User: How does this 92-residue minibinder sit on its target, an ACT domain-containing protein?

Target: MKITQISIFIENQSGRLWEVCNILGENGINIRALSLADTSDFGILRLIVNDPEKAYNILKENEFTVGKTDVIAVEVPDKPGGLAQILKILRDNNINVEYMYAFVERSGEEAIMIFRFDETEKAIEALNNNGIKTLKGEEIYKL

Starting design: GRIYKMDFPDYPDLSVEEAIFYRNEKGRFIILLYVNFKGKPRELELYPSDPKFLDKIRENPYDEEAVEKLVAEQINRNIKEIYEFLEQVYGA

Predicted starting complex, target first:
Amino acid sequence: MKITQISIFIENQSGRLWEVCNILGENGINIRALSLADTSDFGILRLIVNDPEKAYNILKENEFTVGKTDVIAVEVPDKPGGLAQILKILRDNNINVEYMYAFVERSGEEAIMIFRFDETEKAIEALNNNGIKTLKGEEIYKL
Amino acid sequence: GRIYKMDFPDYPDLSVEEAIFYRNEKGRFIILLYVNFKGKPRELELYPSDPKFLDKIRENPYDEEAVEKLVAEQINRNIKEIYEFLEQVYGA
Repeated sequence: MKITQISIFIENQSGRLWEVCNILGENGINIRALSLADTSDFGILRLIVNDPEKAYNILKENEFTVGKTDVIAVEVPDKPGGLAQILKILRDNNINVEYMYAFVERSGEEAIMIFRFDETEKAIEALNNNGIKTLKGEEIYKL
Repeated sequence: GRIYKMDFPDYPDLSVEEAIFYRNEKGRFIILLYVNFKGKPRELELYPSDPKFLDKIRENPYDEEAVEKLVAEQINRNIKEIYEFLEQVYGA
């Protein structure tokens, strides 16, 4: 089950990250997870928010280069070696993790990680067959 | 202004078929890319905000050839990041 990441092609300039966060905040959009891949002139800001369609439209209206990307939210055992367990399953199935980042957890026993895989359906199947839960959008957006 | 056909040796499945650059009604400098990405036409609007780049554009208000060169340089410098963005949005 896929969830929507907001992807922003953003200039590596002072204040641009603040502008994104300020616009989202002024419009009542909570950031649940983020990752910034830095570069010399531009970067890609990755966001999981509570209302991805609203975020997309607001950012587009405010002249940001914005797109939507499907990603997977995965429950990770919150104990030593928990992430390694996930990565071992993926390795044993020849699935590459293109990127991953942590989700801000409000409460609960398990951590949540956002993943982008090279073979998404294969990854979901491998994880679920090994007792690892992948989360639906409605489960994520309510947290 | 316009630039036609840019190819990138390291990214053979991406080409810029046309890049259009202009100022919108708010004065913002815009680069609109029409690309072929993995055999499919796509559009990408860029909103450059780097003061150094924008100052160079302002220094050449009537020299379209100079502006074309600056825009082409901006695209070439950032083609890896442009490719990665297209992969995230349109990649399988």

Expert: The structures and binding outcomes here all come from computation, and none is an experimental result. The binder's second helix lies across the target's strands, with binder F85 against target S7, I8, F9, T65 and V66, and binder Q88 reaching target S7, I44, T69 and Y99. Alongside, the binder's fourth strand meets target F9 and E63 through T65. This is the first working design, against which variants are judged until one replaces it.

User: What does S49R+F85I do?

Expert: It comes out behind in the prediction. Binder S49, in a loop, only skims target E11, Q13 and R16, whereas F85 is central. The variant cannot be placed reliably, so its contacts are unknown. Losing the ring is a plausible cause, but the two changes are not separated.

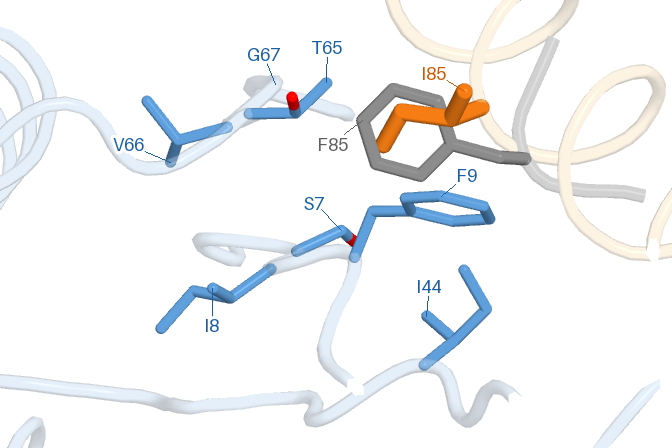
F85I is shown with the old side chain gray, the new one orange and target residues, including S7, F9 and V66, blue. Dashes in these pictures mark polar contacts in a single prediction; the text counts only contacts that most of the models share.

User: And L46F+E84L?

Expert: Predicted binding is essentially unchanged, so neither is kept. On the fourth strand, binder F46 retains leucine's contact with target F9 and adds target F42. Helix position 84 hardly reaches target I44 with either side chain.

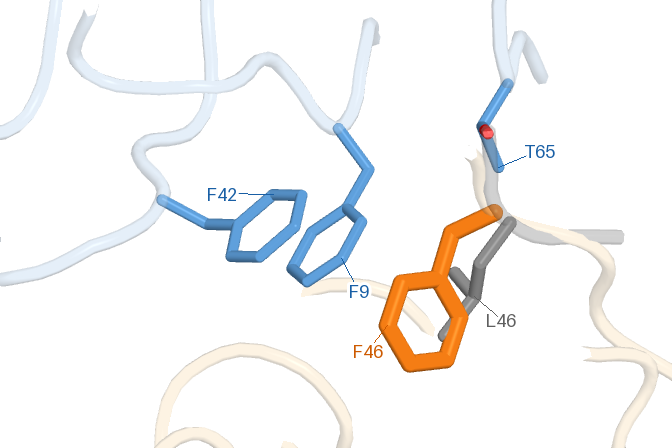
L46F is shown with target F9, F42 and T65.

User: What about E45N+E81D?

Expert: The pair is level by the score and is set aside. Binder strand position 45 keeps its backbone hydrogen bond to target T65. In the helix, D81 still lies against target F9 and F42, while a hydrogen bond replaces the packing on target T39.

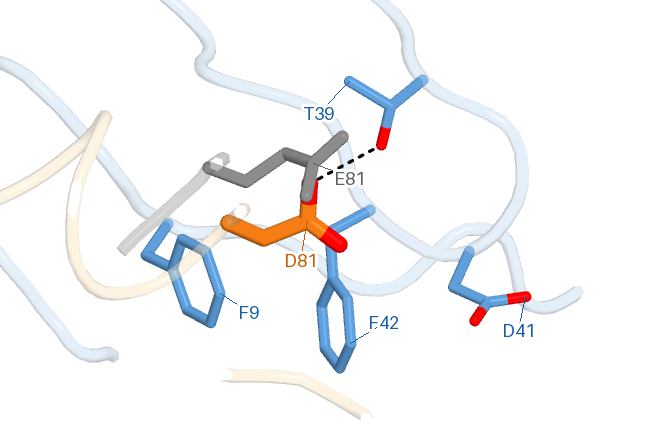
E81D appears beside target F9, T39 and F42.

User: How does Y47Q fare?

Expert: It ties in the prediction, so tyrosine stays. On the fourth strand, the ring rests against target E63 and F64, whereas glutamine hydrogen-bonds to target R16. Binder L44, L46 and F85 gain packing, but binder R28 loses its salt bridge to target E63, so the effects may cancel.

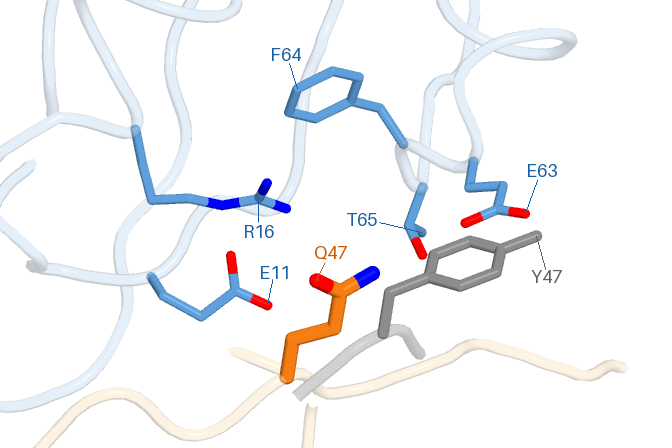
Y47Q is drawn with target R16, E63 and F64.

User: What happens with P48I+A92Q?

Expert: Predicted binding is improved, and both changes enter the working design. The original residues scarcely meet the target. Now binder I48, on the fourth strand, contacts target F42, while the terminal Q92 leans on target R116 and hydrogen-bonds to target T120 and the backbone of F117. The broader interface may explain the gain, though neither change can be credited alone.

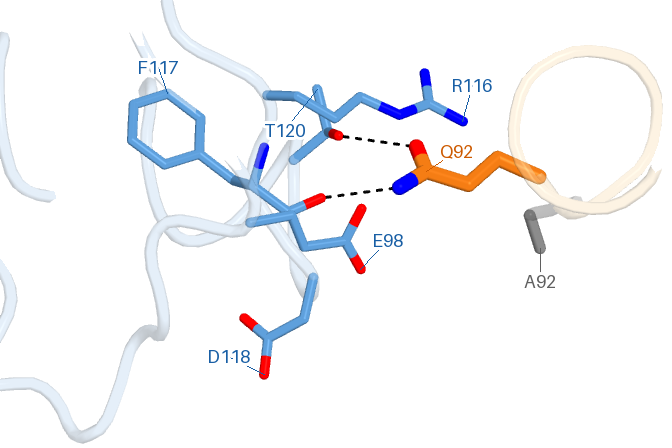
A92Q is shown near target R116, F117 and T120.

User: And F85M?

Expert: It is computed to be unfavorable and is dropped. Methionine reaches most of the same patch but misses target T65. Binder Q88 also loses its packing against target Y99, as does binder V89 against target G67. A flexible chain probably fills this site less well than a flat, rigid ring.

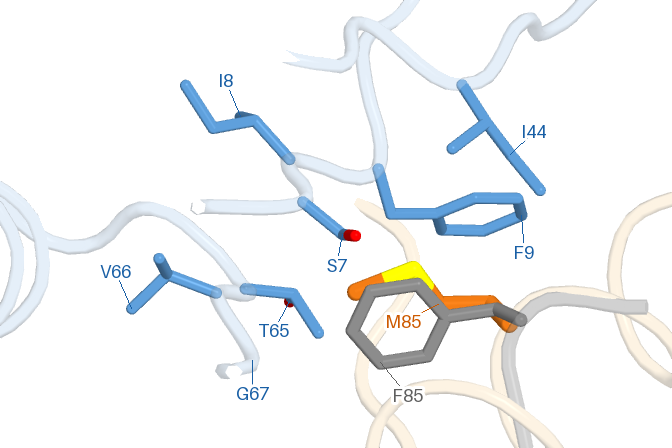
F85M appears among target F9, I44, T65 and V66.

User: What does E84F do?

Expert: Expected affinity stays about the same, and E84 remains. Like glutamate, the ring only grazes target I44, suggesting that this helix position has little to grip. A new hydrogen bond from binder Q88 to target Y99 brings no evident benefit.

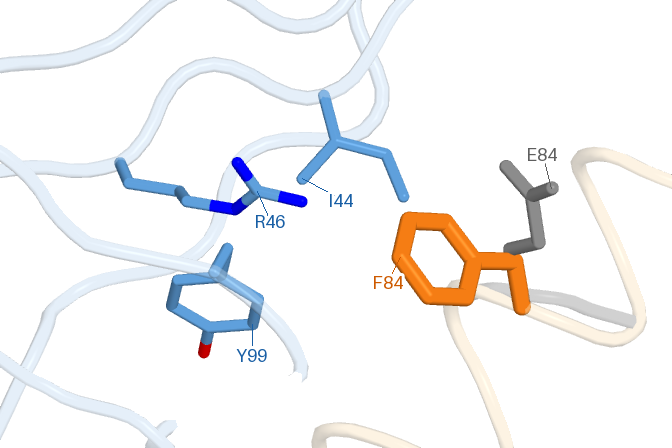
E84F is drawn with target I44, R46 and Y99.

User: How about Q88E?

Expert: It comes out far ahead in the prediction and joins the working design. In the design it replaces, binder Q88 hydrogen-bonds to target R46. Glutamate makes that a salt bridge, adds hydrogen bonds to target Q5 and S7, and still lies against target I44 and Y99. Since the side chains are nearly the same size, placing a negative charge beside the arginine is the likely advantage.

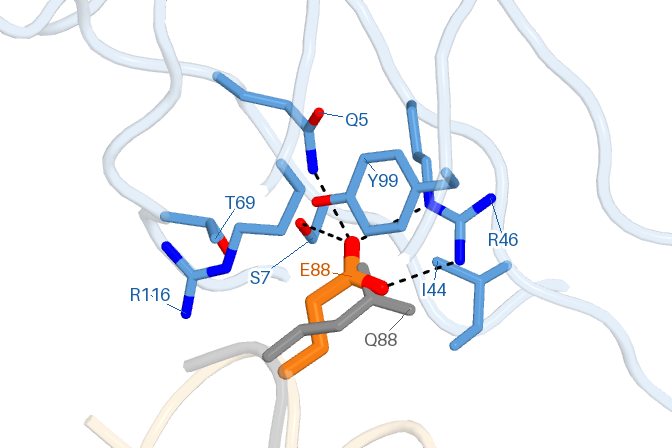
Q88E is shown with target Q5, S7, R46 and Y99.

User: And E45L?

Expert: The prediction is about even, so it is not adopted. Leucine keeps the backbone hydrogen bond to target T65 and adds contact with target E63, which loses its salt bridge to binder R28. As with asparagine here, the backbone bond seems indifferent to the side chain.

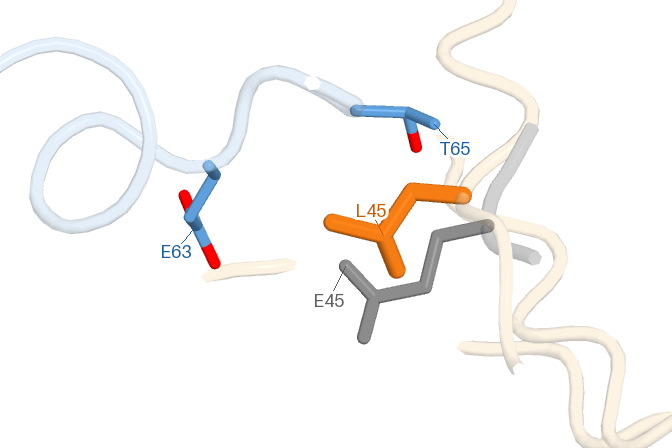
E45L appears beside target E63 and T65.

User: What comes of Y47D+R77N?

Expert: It is computed to be roughly neutral, and the working design stands. Binder D47 trades the ring's packing for a salt bridge with target R16, while helix position 77 gives up its bridge to target D41. Binder K26 gains a bridge to target E19, but binder N24, R28 and N78 lose polar contacts. These exchanges may balance.

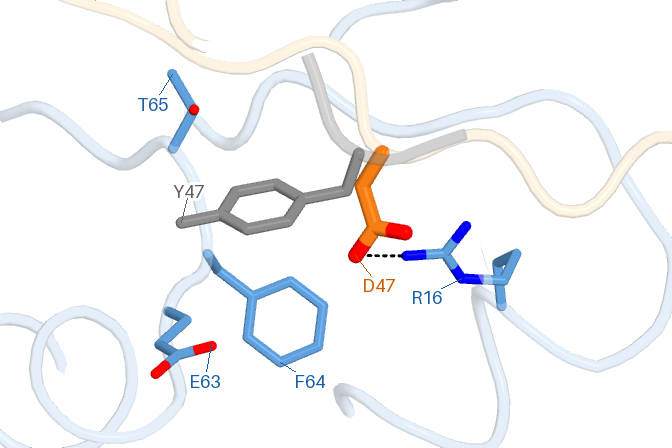
Y47D is drawn with target R16, E63 and F64.

User: What about N78H+E88S?

Expert: The pair is far inferior by the score and is discarded. In the helix, H78 preserves asparagine's contacts with target D41 and F42. Binder S88, however, retains only the backbone hydrogen bond to target T69, losing the salt bridge, other hydrogen bonds and packing. That points toward position 88, although this variant does not isolate it.

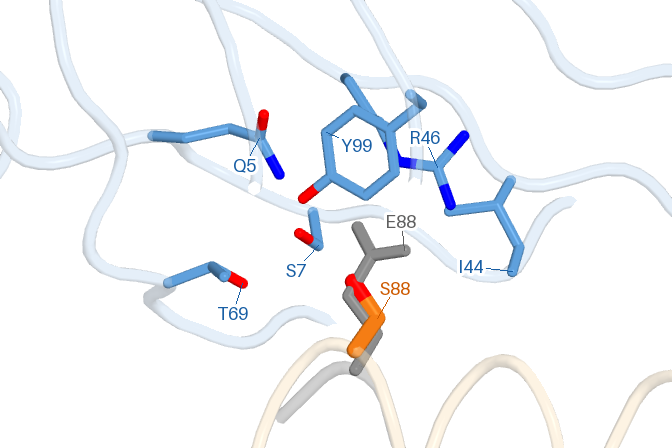
E88S is shown with target Q5, S7, R46 and T69.

User: And E88D?

Expert: Predicted binding holds steady, and E88 stays. Aspartate keeps the salt bridge to target R46 and hydrogen bonds to target Q5 and S7. It no longer reaches target I44 but adds a hydrogen bond to target Y99. A shorter side chain seems acceptable when the charge remains.

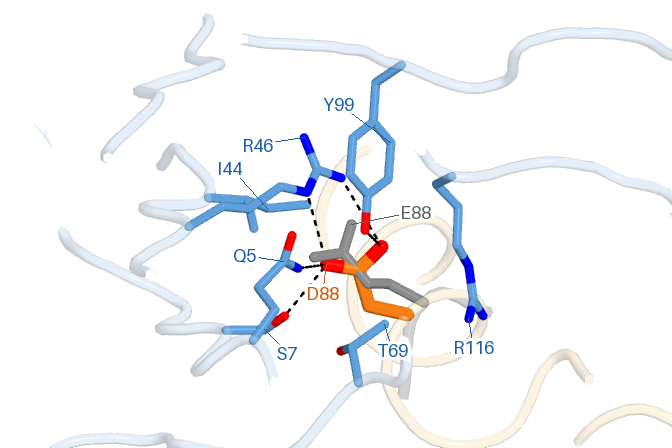
E88D appears among target Q5, S7, R46 and Y99.

User: How does F85K fare?

Expert: It is expected to reduce affinity sharply, so F85 remains. No dependable bound arrangement emerges from which to read new contacts. Lysine presumably brings a charge that is costly to bury where the ring covers target I8, F9, I44 and V66.

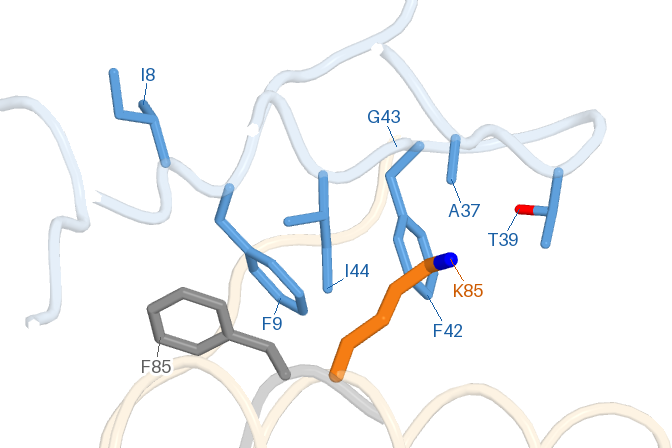
F85K is drawn with target I8, F9, F42 and I44.

User: What does V89Y do?

Expert: It falls far behind in the prediction and is not kept. Both side chains sit against target G67, and tyrosine adds a hydrogen bond to target Y56, but binder E88 loses packing against target S7 and I44. Glycine allows a helix to approach closely, so a bulky ring here may disturb its neighbor's fit.

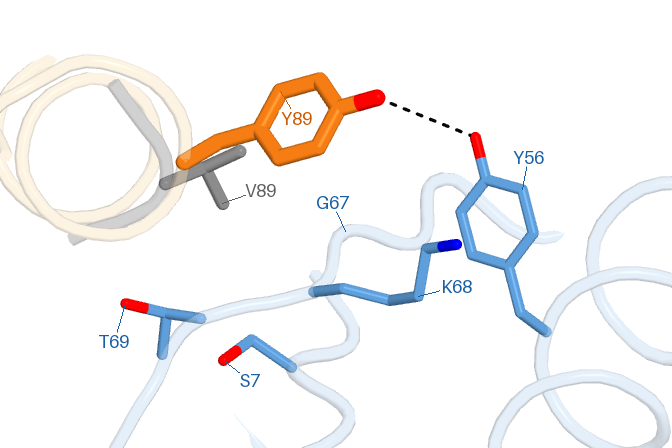
V89Y is shown near target S7, Y56 and G67.

User: And E88N?

Expert: Predicted binding is greatly reduced, so glutamate is retained. Asparagine hydrogen-bonds to target S7, T69 and Y99, but loses the salt bridge to target R46, the bond to target Q5 and most of the packing. Because the similarly sized aspartate is tolerated, the missing charge is the likeliest cause.

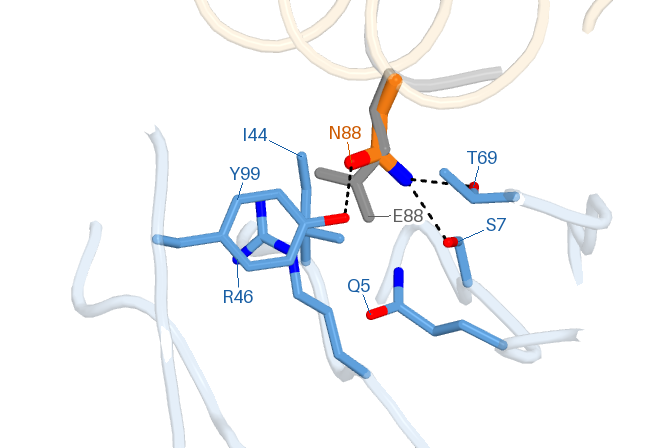
E88N appears with target S7, R46, T69 and Y99.

User: What happens with E81A?

Expert: It is computed to be favorable and is carried forward. In the working design, binder E81 contacts only target F9. Alanine touches both F9 and T39 of the target, although binder I48 loses contact with target F42. Since aspartate brings no gain in its paired variant, removing an acid beside these aromatic rings may matter more than shortening the side chain.

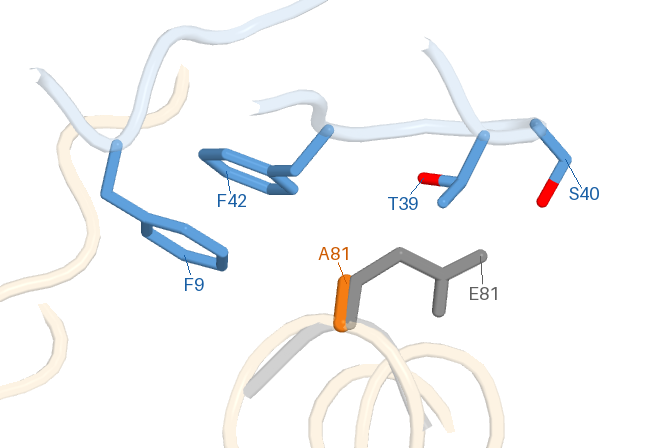
E81A is drawn with target F9, T39 and F42.

User: Which design is best overall?

Expert: The one carrying P48I+E81A+Q88E+A92Q, which is far superior to the start by the score and has a confidently modelled interface.

Final design: GRIYKMDFPDYPDLSVEEAIFYRNEKGRFIILLYVNFKGKPRELELYISDPKFLDKIRENPYDEEAVEKLVAEQINRNIKAIYEFLEEVYGQ

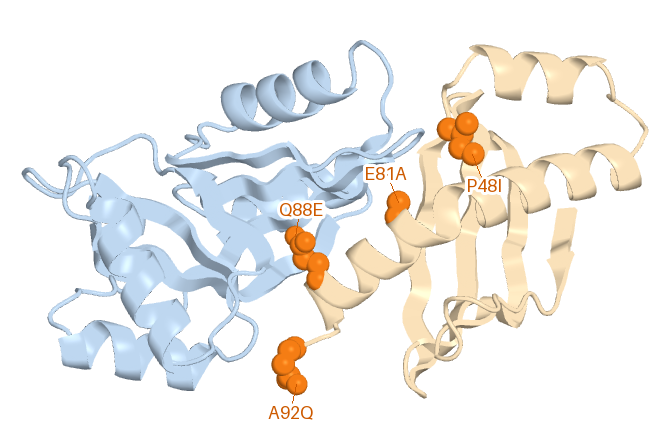
The whole final complex shows the target in pale blue and the binder in pale orange, with side chains that differ from the start as orange spheres.

User: What does this target want from a binder?

Expert: The predictions favor a helix with phenylalanine at binder position 85, covering the patch around target F9, and an acid at 88, either glutamate or aspartate, facing target R46, Q5 and S7. Nearby they favor compact nonpolar residues: alanine at binder 81, and valine at 89 over target G67.

Binder I48 and Q92 help as a pair in the prediction, though neither holds a steady contact in the final model. The fourth strand supplies packing and a backbone hydrogen bond to target T65, and binder positions 45, 46, 47, 77 and 84 tolerate the changes tried, often in pairs, without gain. The things to avoid, by these predictions, are losing the ring at 85, neutralizing 88 and putting a bulky residue at 89.